Side-chain replacements in a minibinder against a helix-turn-helix regulator

The target is a bacterial helix-turn-helix transcriptional regulator, or possibly one domain of it. Its sequence is: MSQVLHIKNMVCPRCITAVKNAFTEQGHDVQDVALGEVVLNQPLSKTSRDTVSETLKKLGFELLEEGRSSLVSKIKTLIIDRIHHNEEERTENFSTYLADQLSHDYSYLSRLFSSVEGITIERFVTRQRVEKVKELLFYDELSLKEIAYRLNYSSPAYLSTQFKKEIGMTPGEFKKLHRPGHHPLDSI

The site is mostly helical, with some strand and loop residues, and mixes charged and nonpolar side chains. The 68-residue minibinder starts as: QPVDYRRLAEEIRRIARNLSEQLRRRELARFLRENPEVRRRHPGMEALIRSLGLQVFLNYIGLRLRRR

Modelled complex:
């Protein structure tokens, strides 16, 4: 069974090689490495975790203990569930929501998340909202106004500006490229 | 060779739960490479991934697989 580990201070591309080598040189089977994350094909033993942790510290990184690693994963899951899978689309204050759900003050959650992910919680929320806009546009069941209201945008104009910034085209241009009906996967 | 849609559904759910887009891309690419019958039966899949992006694609295919 694979294990996802979170690595603090791993925020540049050069860090990926250094961190990967720290695991492989100690005989661990690395499935993948991304900024802030290492995936192993096998979980670390307690002894191996201590050894890896010391090696990472010497390189300027920090292997998060299970509690903080779990907390980073929970932040992502709560945001994704609220935006993509929850019918209560009007969650406007994620800082209060996360603090209440996780029983931690937001400033702590924000610092922890940024140190691992290399982006702020707010930036992550923005990316998730824009991805949901893209999904709703692809389904073509809601107007842009309805999408903006559902996802708590102040206006359709603001949504359009943010969408173009993140996606590289307007919502209208996106819809023209992805007309629904006869997509390759409809036979599924 | 026929597509095992139960296995495909299981893999799509597993891949969608990965925490980073980079890891989701690598896992999906590996799965499609190891299961070429999926590509042959659904040849427009890669083009759809490129145009929609991975997250929307995973949500869409997950929806379709649940309807089977």
């Amino acid at each position: 069974m694979s294990q996802v580990l979170h690595i603090k201070n791993m925020v540049c591309p050069r860090c990926i090689t250094a961190v990967k080598n720290a695991f492989t040189e100690q005989g661990h089977d690395v499935q993948d490495v991304a900024l802030g994350e290492v995936v192993l094909n096998q979980p670390l033993s307690k002894t191996s975790r201590d050894t890896v942790s010391e090696t990472l510290k010497k390189l300027g990184f920090e292997l998060l203990e299970e509690g903080r690693s779990s907390l980073v994963s929970k932040i992502k899951t709560l945001i994704i569930d609220r935006i993509h899978h929850n019918e209560e689309e009007r969650t406007e204050n994620f800082s209060t929501y996360l603090a209440d759900q996780l029983s931690h003050d937001y400033s702590y959650l924000s610092r922890l998340f940024s140190s691992v992910e290399g982006i702020t919680i707010e930036r992550f929320v923005t990316r998730q909202r824009v991805e949901k806009v893209k999904e709703l546009l692809f389904y073509d069941e809601l107007s842009l106004k309805e999408i903006a209201y559902r996802l708590n945008y102040s206006s359709p104009a603001y949504l359009s500006t943010q969408f173009k910034k993140e996606i590289g085209m307007t919502p209208g241009e996106f819809k023209k490229l992805h007309r629904p009906g006869h997509h390759p996967l409809d036979s599924i | 060779q026929p597509v095992d849609y139960r296995r495909l559904a299981e893999e799509i759910r597993r891949i969608a739960r990965n925490l980073s887009e980079q890891l989701r891309r690598r896992e999906l690419a590996r799965f499609l490479r190891e299961n070429p019958e999926v590509r042959r039966r659904h040849p427009g899949m890669e083009a759809l991934i490129r145009s929609l992006g991975l997250q929307v694609f995973l949500n869409y295919i997950g929806l379709r697989l649940r309807r089977r």

Every structure and binding effect described here is computed rather than measured. Replacements are always in the binder, and each trial is built on and compared with the current lead, initially the starting design.

Assess whether R26->F + G44->Y + L65->V, in helix 2, a loop and helix 5 respectively, damages binding. The starting design has no reliable placement on the target, so its contacts are unknown. The combination does harm: predicted binding suffers. The variant cannot be placed reliably either, leaving no contacts to explain the loss.

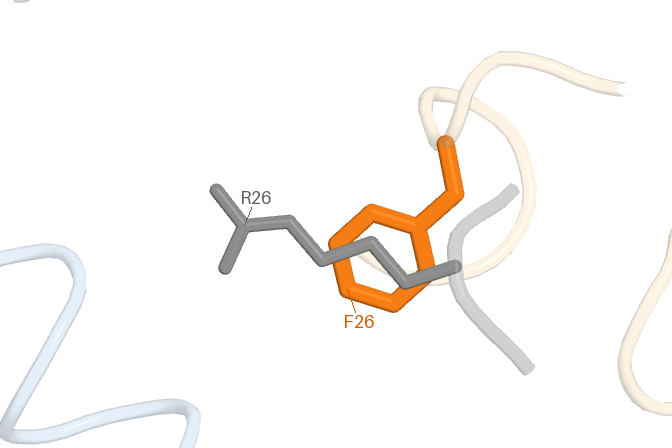
R26->F, with the old side chain gray and the new one orange; target residues are blue in close-ups, but none is near enough here. In every panel, a dashed line is a polar contact in that particular model; only those that persist from model to model count as bonds in the text.

True or false: L65->V alone, shortening a nonpolar side chain in helix 5, weakens binding. True, it is predicted to weaken, and the pose stays uncertain. Valine generally suits helices less well than leucine, which may contribute.

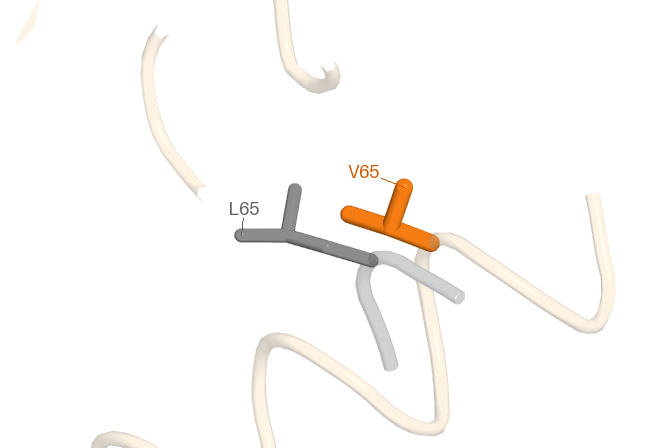
L65->V, with no target residue close enough to draw.

Is L52->Y, which puts an aromatic ring in helix 4, likely to harm binding? Yes, it is predicted to be harmful. Neither version has a dependable pose, so the cause is unclear.

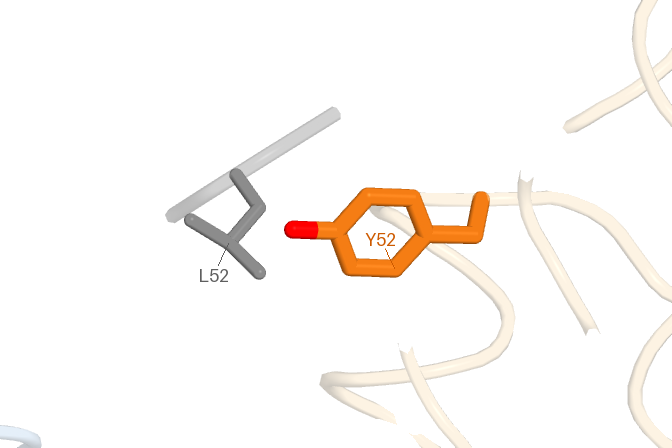
L52->Y, with no target residue within drawing range.

Is the R26->H variant, with a shorter and mostly neutral side chain in helix 2, predicted to bind more strongly? No, it appears to bind more weakly. Its placement is unresolved, so any role for arginine's reach or charge is conjecture.

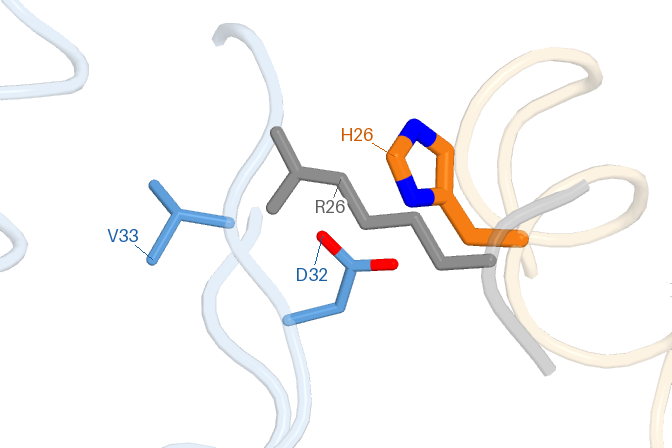
R26->H beside target D32 and V33.

Assess whether E27->N + G53->Q + V56->H, spanning helix 2, a loop and helix 5, damages binding. It does; modelled binding suffers. No trustworthy pose emerges, and the three effects cannot be separated.

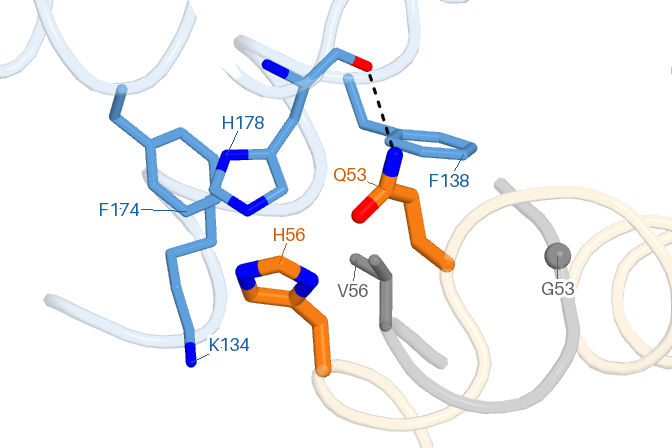
V56->H and G53->Q with target K134, F138, F174 and H178.

True or false: Q22->I + E27->A + L52->M, removing two polar groups from helix 2 and adding a flexible side chain to helix 4, makes a weaker binder. True, it is computed to be weaker. The docking remains too uncertain to say why.

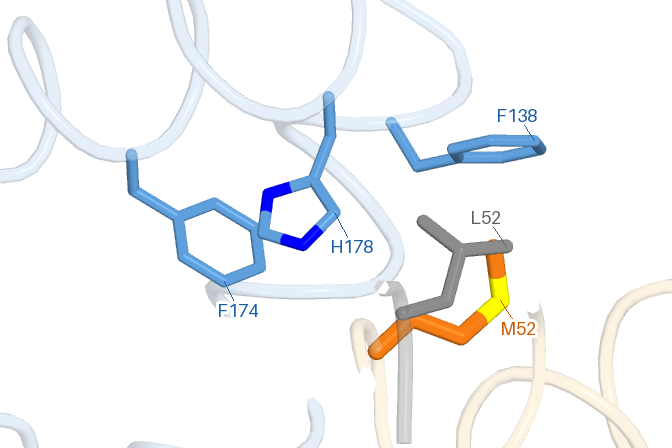
L52->M with target F138, F174 and H178.

Is L23->R, exchanging a nonpolar side chain for a positive one in helix 2, likely to harm binding? Yes, harm is expected. A lost nonpolar contact is conceivable, but there is no settled pose to confirm it.

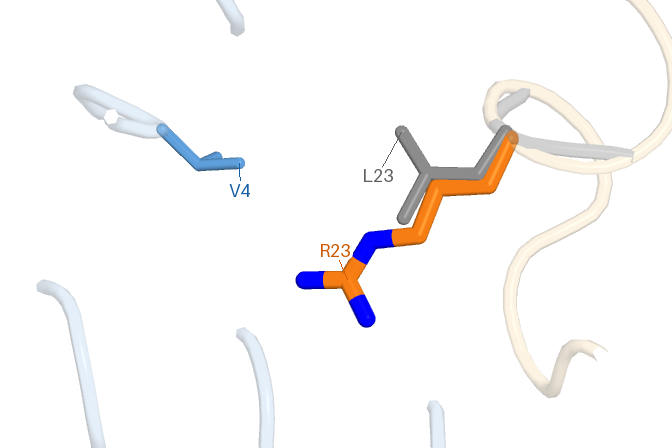
L23->R beside target V4.

Is the Y5->N + Y60->R + R68->Y variant, altered in helix 1, helix 5 and the tail, predicted to bind more strongly? No, it appears weaker. It too lacks a reliable placement to explain the result, and the starting design remains the current lead.

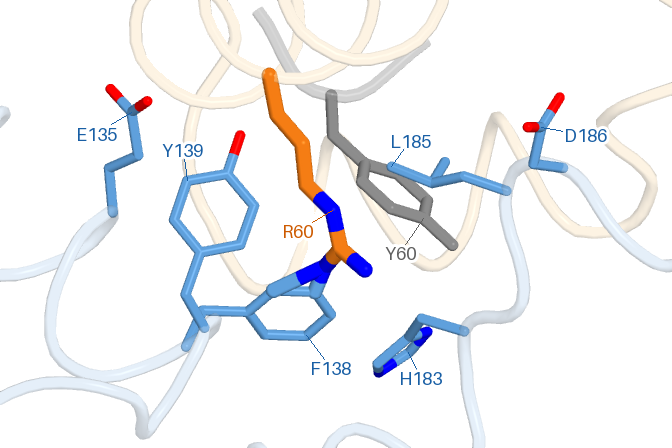
Y60->R with target E135, F138, Y139 and L185.

Assess whether Q22->E + R64->W, adding an acid to helix 2 and a large ring to helix 5, damages binding. It doesn't; predicted binding improves, and both replacements enter the current lead. A credible pose now appears, with binder E22 against target D32 and binder W64 just grazing target L185. These contacts explain little, since one pairs two acids and the other is marginal, and neither replacement can take the credit alone.

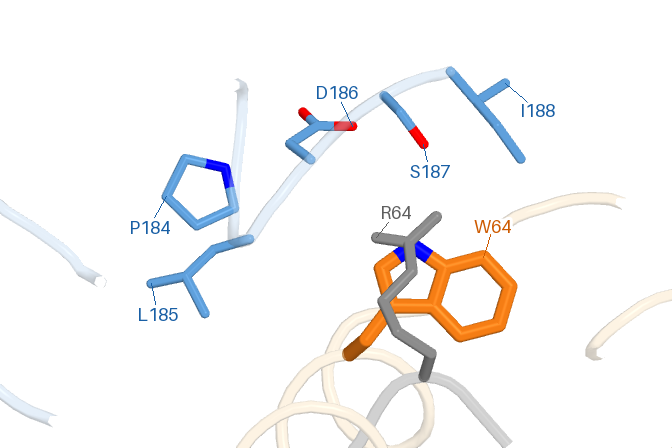
R64->W with target P184, L185, D186, S187 and I188.

True or false: L19->P, at a loop position resting against target S73 and K76, weakens binding. False, predicted binding becomes far stronger, and this variant becomes the current lead. Proline keeps both contacts and adds a backbone hydrogen bond to target K76. Binder S20 gains a hydrogen bond to target E37, and binder L23 moves from target Q31 to V4. Less favorably, binder E22 brings its charge near target D32, and binder R67 loses a salt bridge to target E141. Proline restricts the backbone, so it probably holds the loop in a shape that presents its neighbors well.

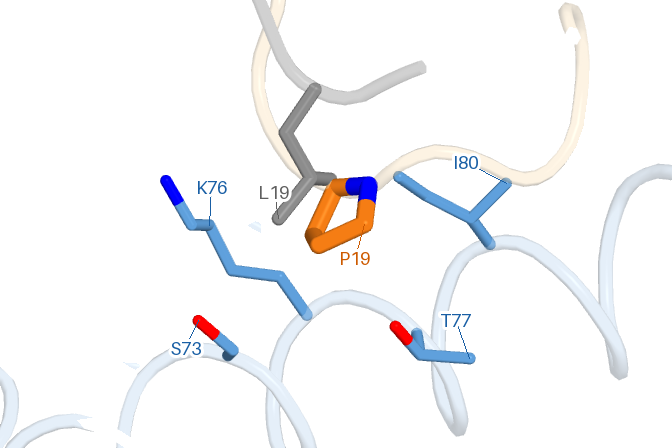
L19->P with target S73, K76, T77 and I80.

Is N18->G + V56->W likely to harm binding? Binder N18, in a loop, only brushes target I80, while binder V56 in helix 5 sits against target E131, K134 and E135. Yes, the predicted harm is large, and the binder loses its defined pose. Tryptophan may be too bulky for so close an approach to the target helix, and glycine may loosen the loop, but neither effect is isolated.

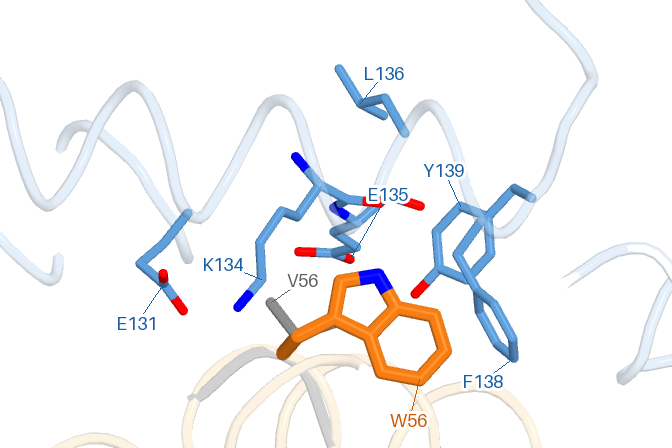
V56->W with target E131, K134, E135, F138 and Y139.

Is the E22->K + R67->L variant predicted to bind more strongly? Binder E22 touches target V39 and the like-charged D32, and binder R67 in helix 5 lightly meets target L185. No, it appears to bind more weakly. Binder K22 forms a salt bridge with target D32 but leaves V39, while binder L67 makes no lasting contact. Matching the charge seems insufficient to offset what the pair gives up.

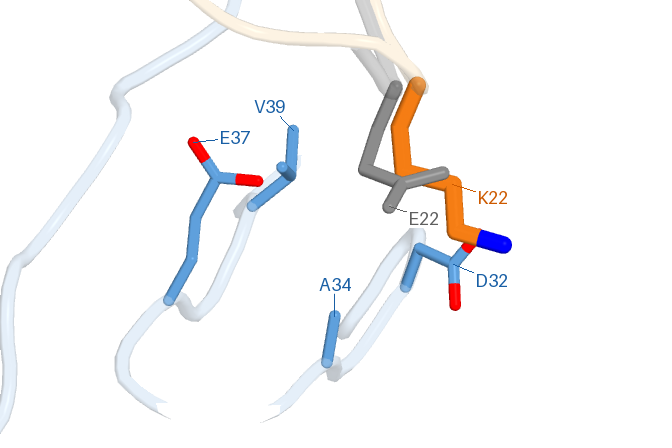
E22->K with target D32, A34, E37 and V39.

Assess whether S20->D + V56->R damages binding, given that binder S20 hydrogen-bonds from its loop to target E37 and binder V56 lies against target E131, K134 and E135. It does; predicted binding suffers greatly, and no reliable pose remains. Aspartate would put a negative charge beside an acid. Arginine might seem suited to the two glutamates near position 56, but, like tryptophan, it may simply not fit.

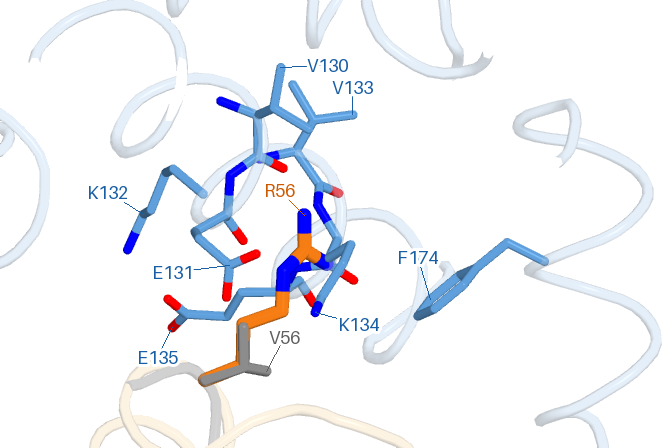
V56->R with target E131, K134, E135 and F174.

True or false: S20->D + L52->M + N59->R makes a weaker binder. Binder S20 bonds to target E37; binder L52 contacts target F138 and H178, with a backbone hydrogen bond to K134; and binder N59 in helix 5 hydrogen-bonds to target H84 and E135. True, it is predicted to be much weaker, and its placement becomes uncertain. A long arginine may be unable to reproduce the compact amide's bonds, though all three replacements alter interface positions and could share the blame.

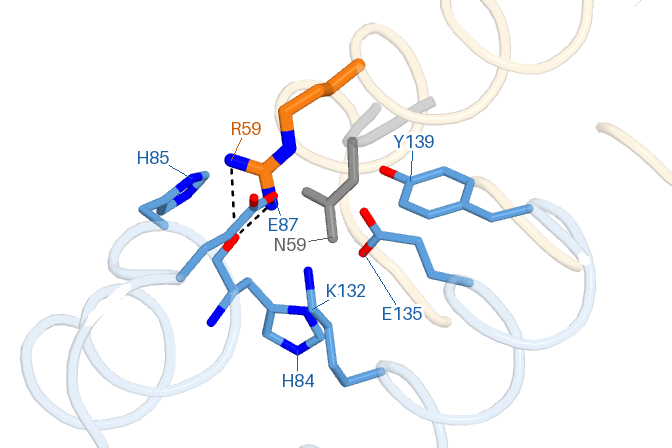
N59->R with target H84, H85, K132, E135 and Y139.

Is S20->D + Q55->R likely to harm binding, where binder S20 bonds to target E37 and binder Q55 in helix 5 leans on target H84? Yes, it is predicted to be harmful. Binder R55 reaches target I80 and E131 as well as H84, but binder D20 trades its hydrogen bond for a place near the negative target D32 and E37. Binder L23 also loses target V4, and binder V56 loses target E131. Repulsion at position 20 is a plausible cause, consistent with all three variants carrying that aspartate.

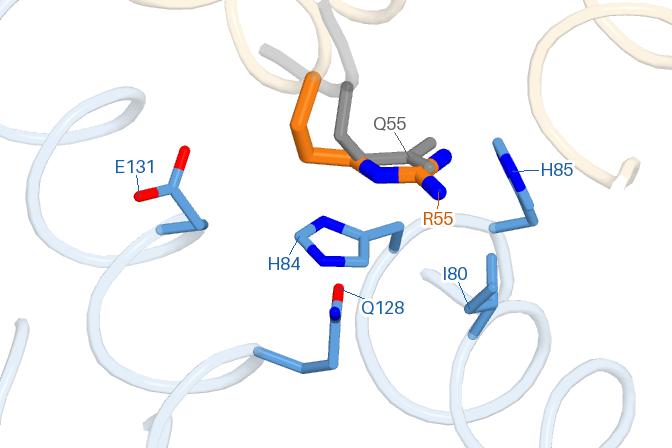
Q55->R with target I80, H84, H85, Q128 and E131.

Is the P19->L + E22->H + S51->L variant predicted to bind more strongly? Binder P19 meets target S73 and K76, binder E22 meets target D32 and V39, and binder S51 in helix 4 hydrogen-bonds to target H178. No, it appears far weaker. Binder L51 lies against target F174, L177 and H178, binder H22 touches target A34, and binder R26 gains a salt bridge to target D32. However, binder L19 has no stable contact, binder S20 loses its bond to target E37, and binder R17 loses target D81 and H85. The loop seems to disengage without proline, which agrees with the earlier trial of L19->P alone.

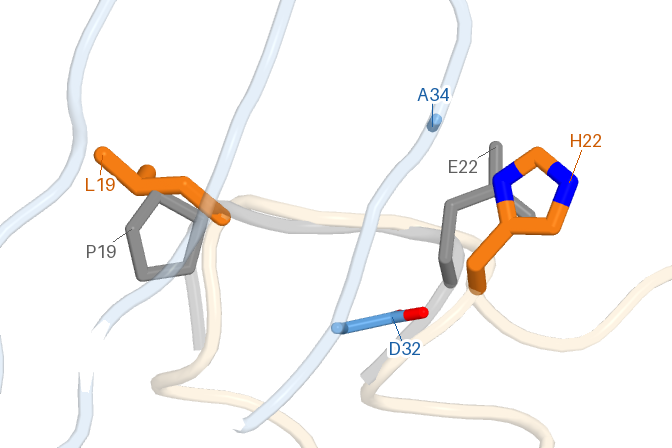
E22->H and P19->L with target D32 and A34.

Assess whether E22->Q + Q55->M + V56->A damages binding. Binder E22 sits by target D32 and V39, binder Q55 by target H84, and binder V56 by target E131, K134 and E135. It doesn't; predicted binding improves, and all three enter the current lead. Binder Q22, the starting residue restored, sheds the charge conflict and hydrogen-bonds to the backbone of target V33, A34 and E37, and to the E37 side chain. Binder M55 spreads across target I80, H84 and E131. Binder A56 keeps target E135 and gains a backbone hydrogen bond to E131, while binder L52 trades packing against target H178 for K134. A neutral amide probably suits the acidic strands, and alanine may let helix 5 settle closer, but the individual contributions are unknown.

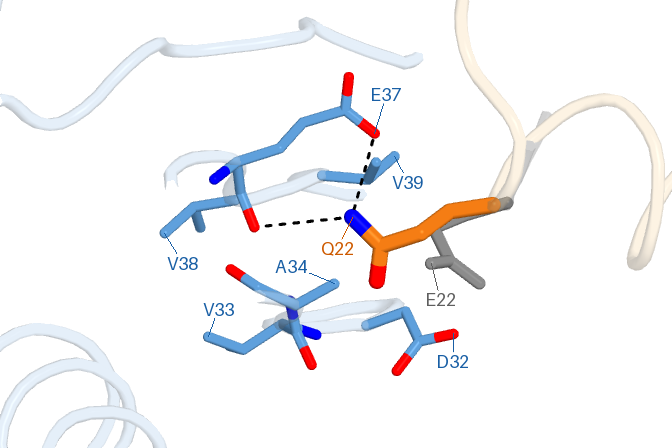
E22->Q with target D32, V33, A34, E37 and V39.

True or false: R26->E + L52->R weakens binding. Binder R26 hydrogen-bonds to target Q31, and binder L52 nestles against target K134, F138 and F174. True, computed binding is far weaker, the pose is no longer dependable, and the current lead stands. Arginine would bring charge to an aromatic patch beside a lysine, and glutamate would add an acid near target D32. Either could be responsible.

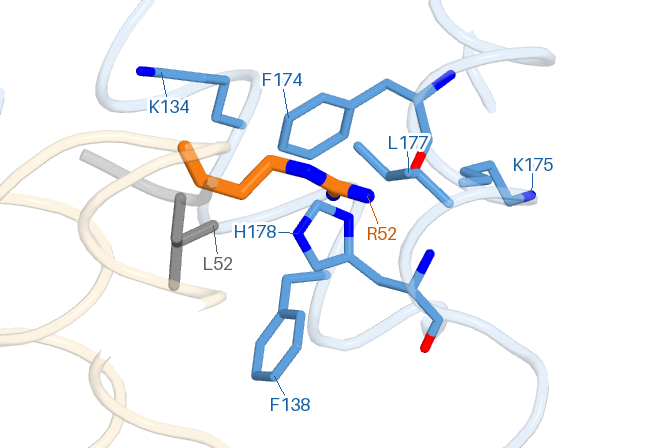
L52->R with target K134, F138, F174 and H178.

The best design overall carries L19->P + Q55->M + V56->A + R64->W and is predicted to bind far better than the start. Its sequence is: QPVDYRRLAEEIRRIARNPSEQLRRRELARFLRENPEVRRRHPGMEALIRSLGLMAFLNYIGLWLRRR

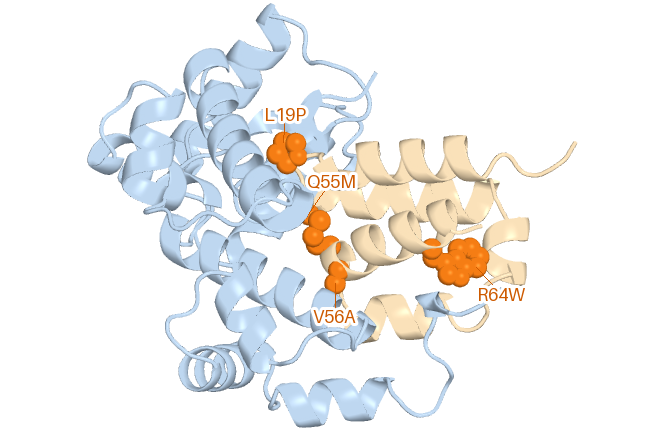
The whole final complex, with the target pale blue, the binder pale orange and side chains that differ from the start as orange spheres.

The predictions favor a binder that engages both the target's strands and its helices. Binder P19, against target S73 and K76, has the clearest support because it is tested alone. Around it, binder R17 pairs with target D81, neutral hydrogen-bonding S20 and Q22 face the target's acidic strands, nonpolar L23 covers target V4 and V39, and binder R26 bonds to target Q31.

Along the helices, the predictions favor nonpolar binder L48 and L52 against target F138, methionine at binder position 55 across target I80 and H84, a small residue at 56, and an amide at 59 linking target H84 and E135. Binder Y60 and L63 cover target Y139 and L185, while binder R67 and R68 bond to the backbone of target L185 and I188. Mostly on the evidence of combined replacements, the predictions disfavor an acid at binder position 20, bulk at 56, arginine at 52 or 59, and giving up the proline at 19 or the arginine at 26.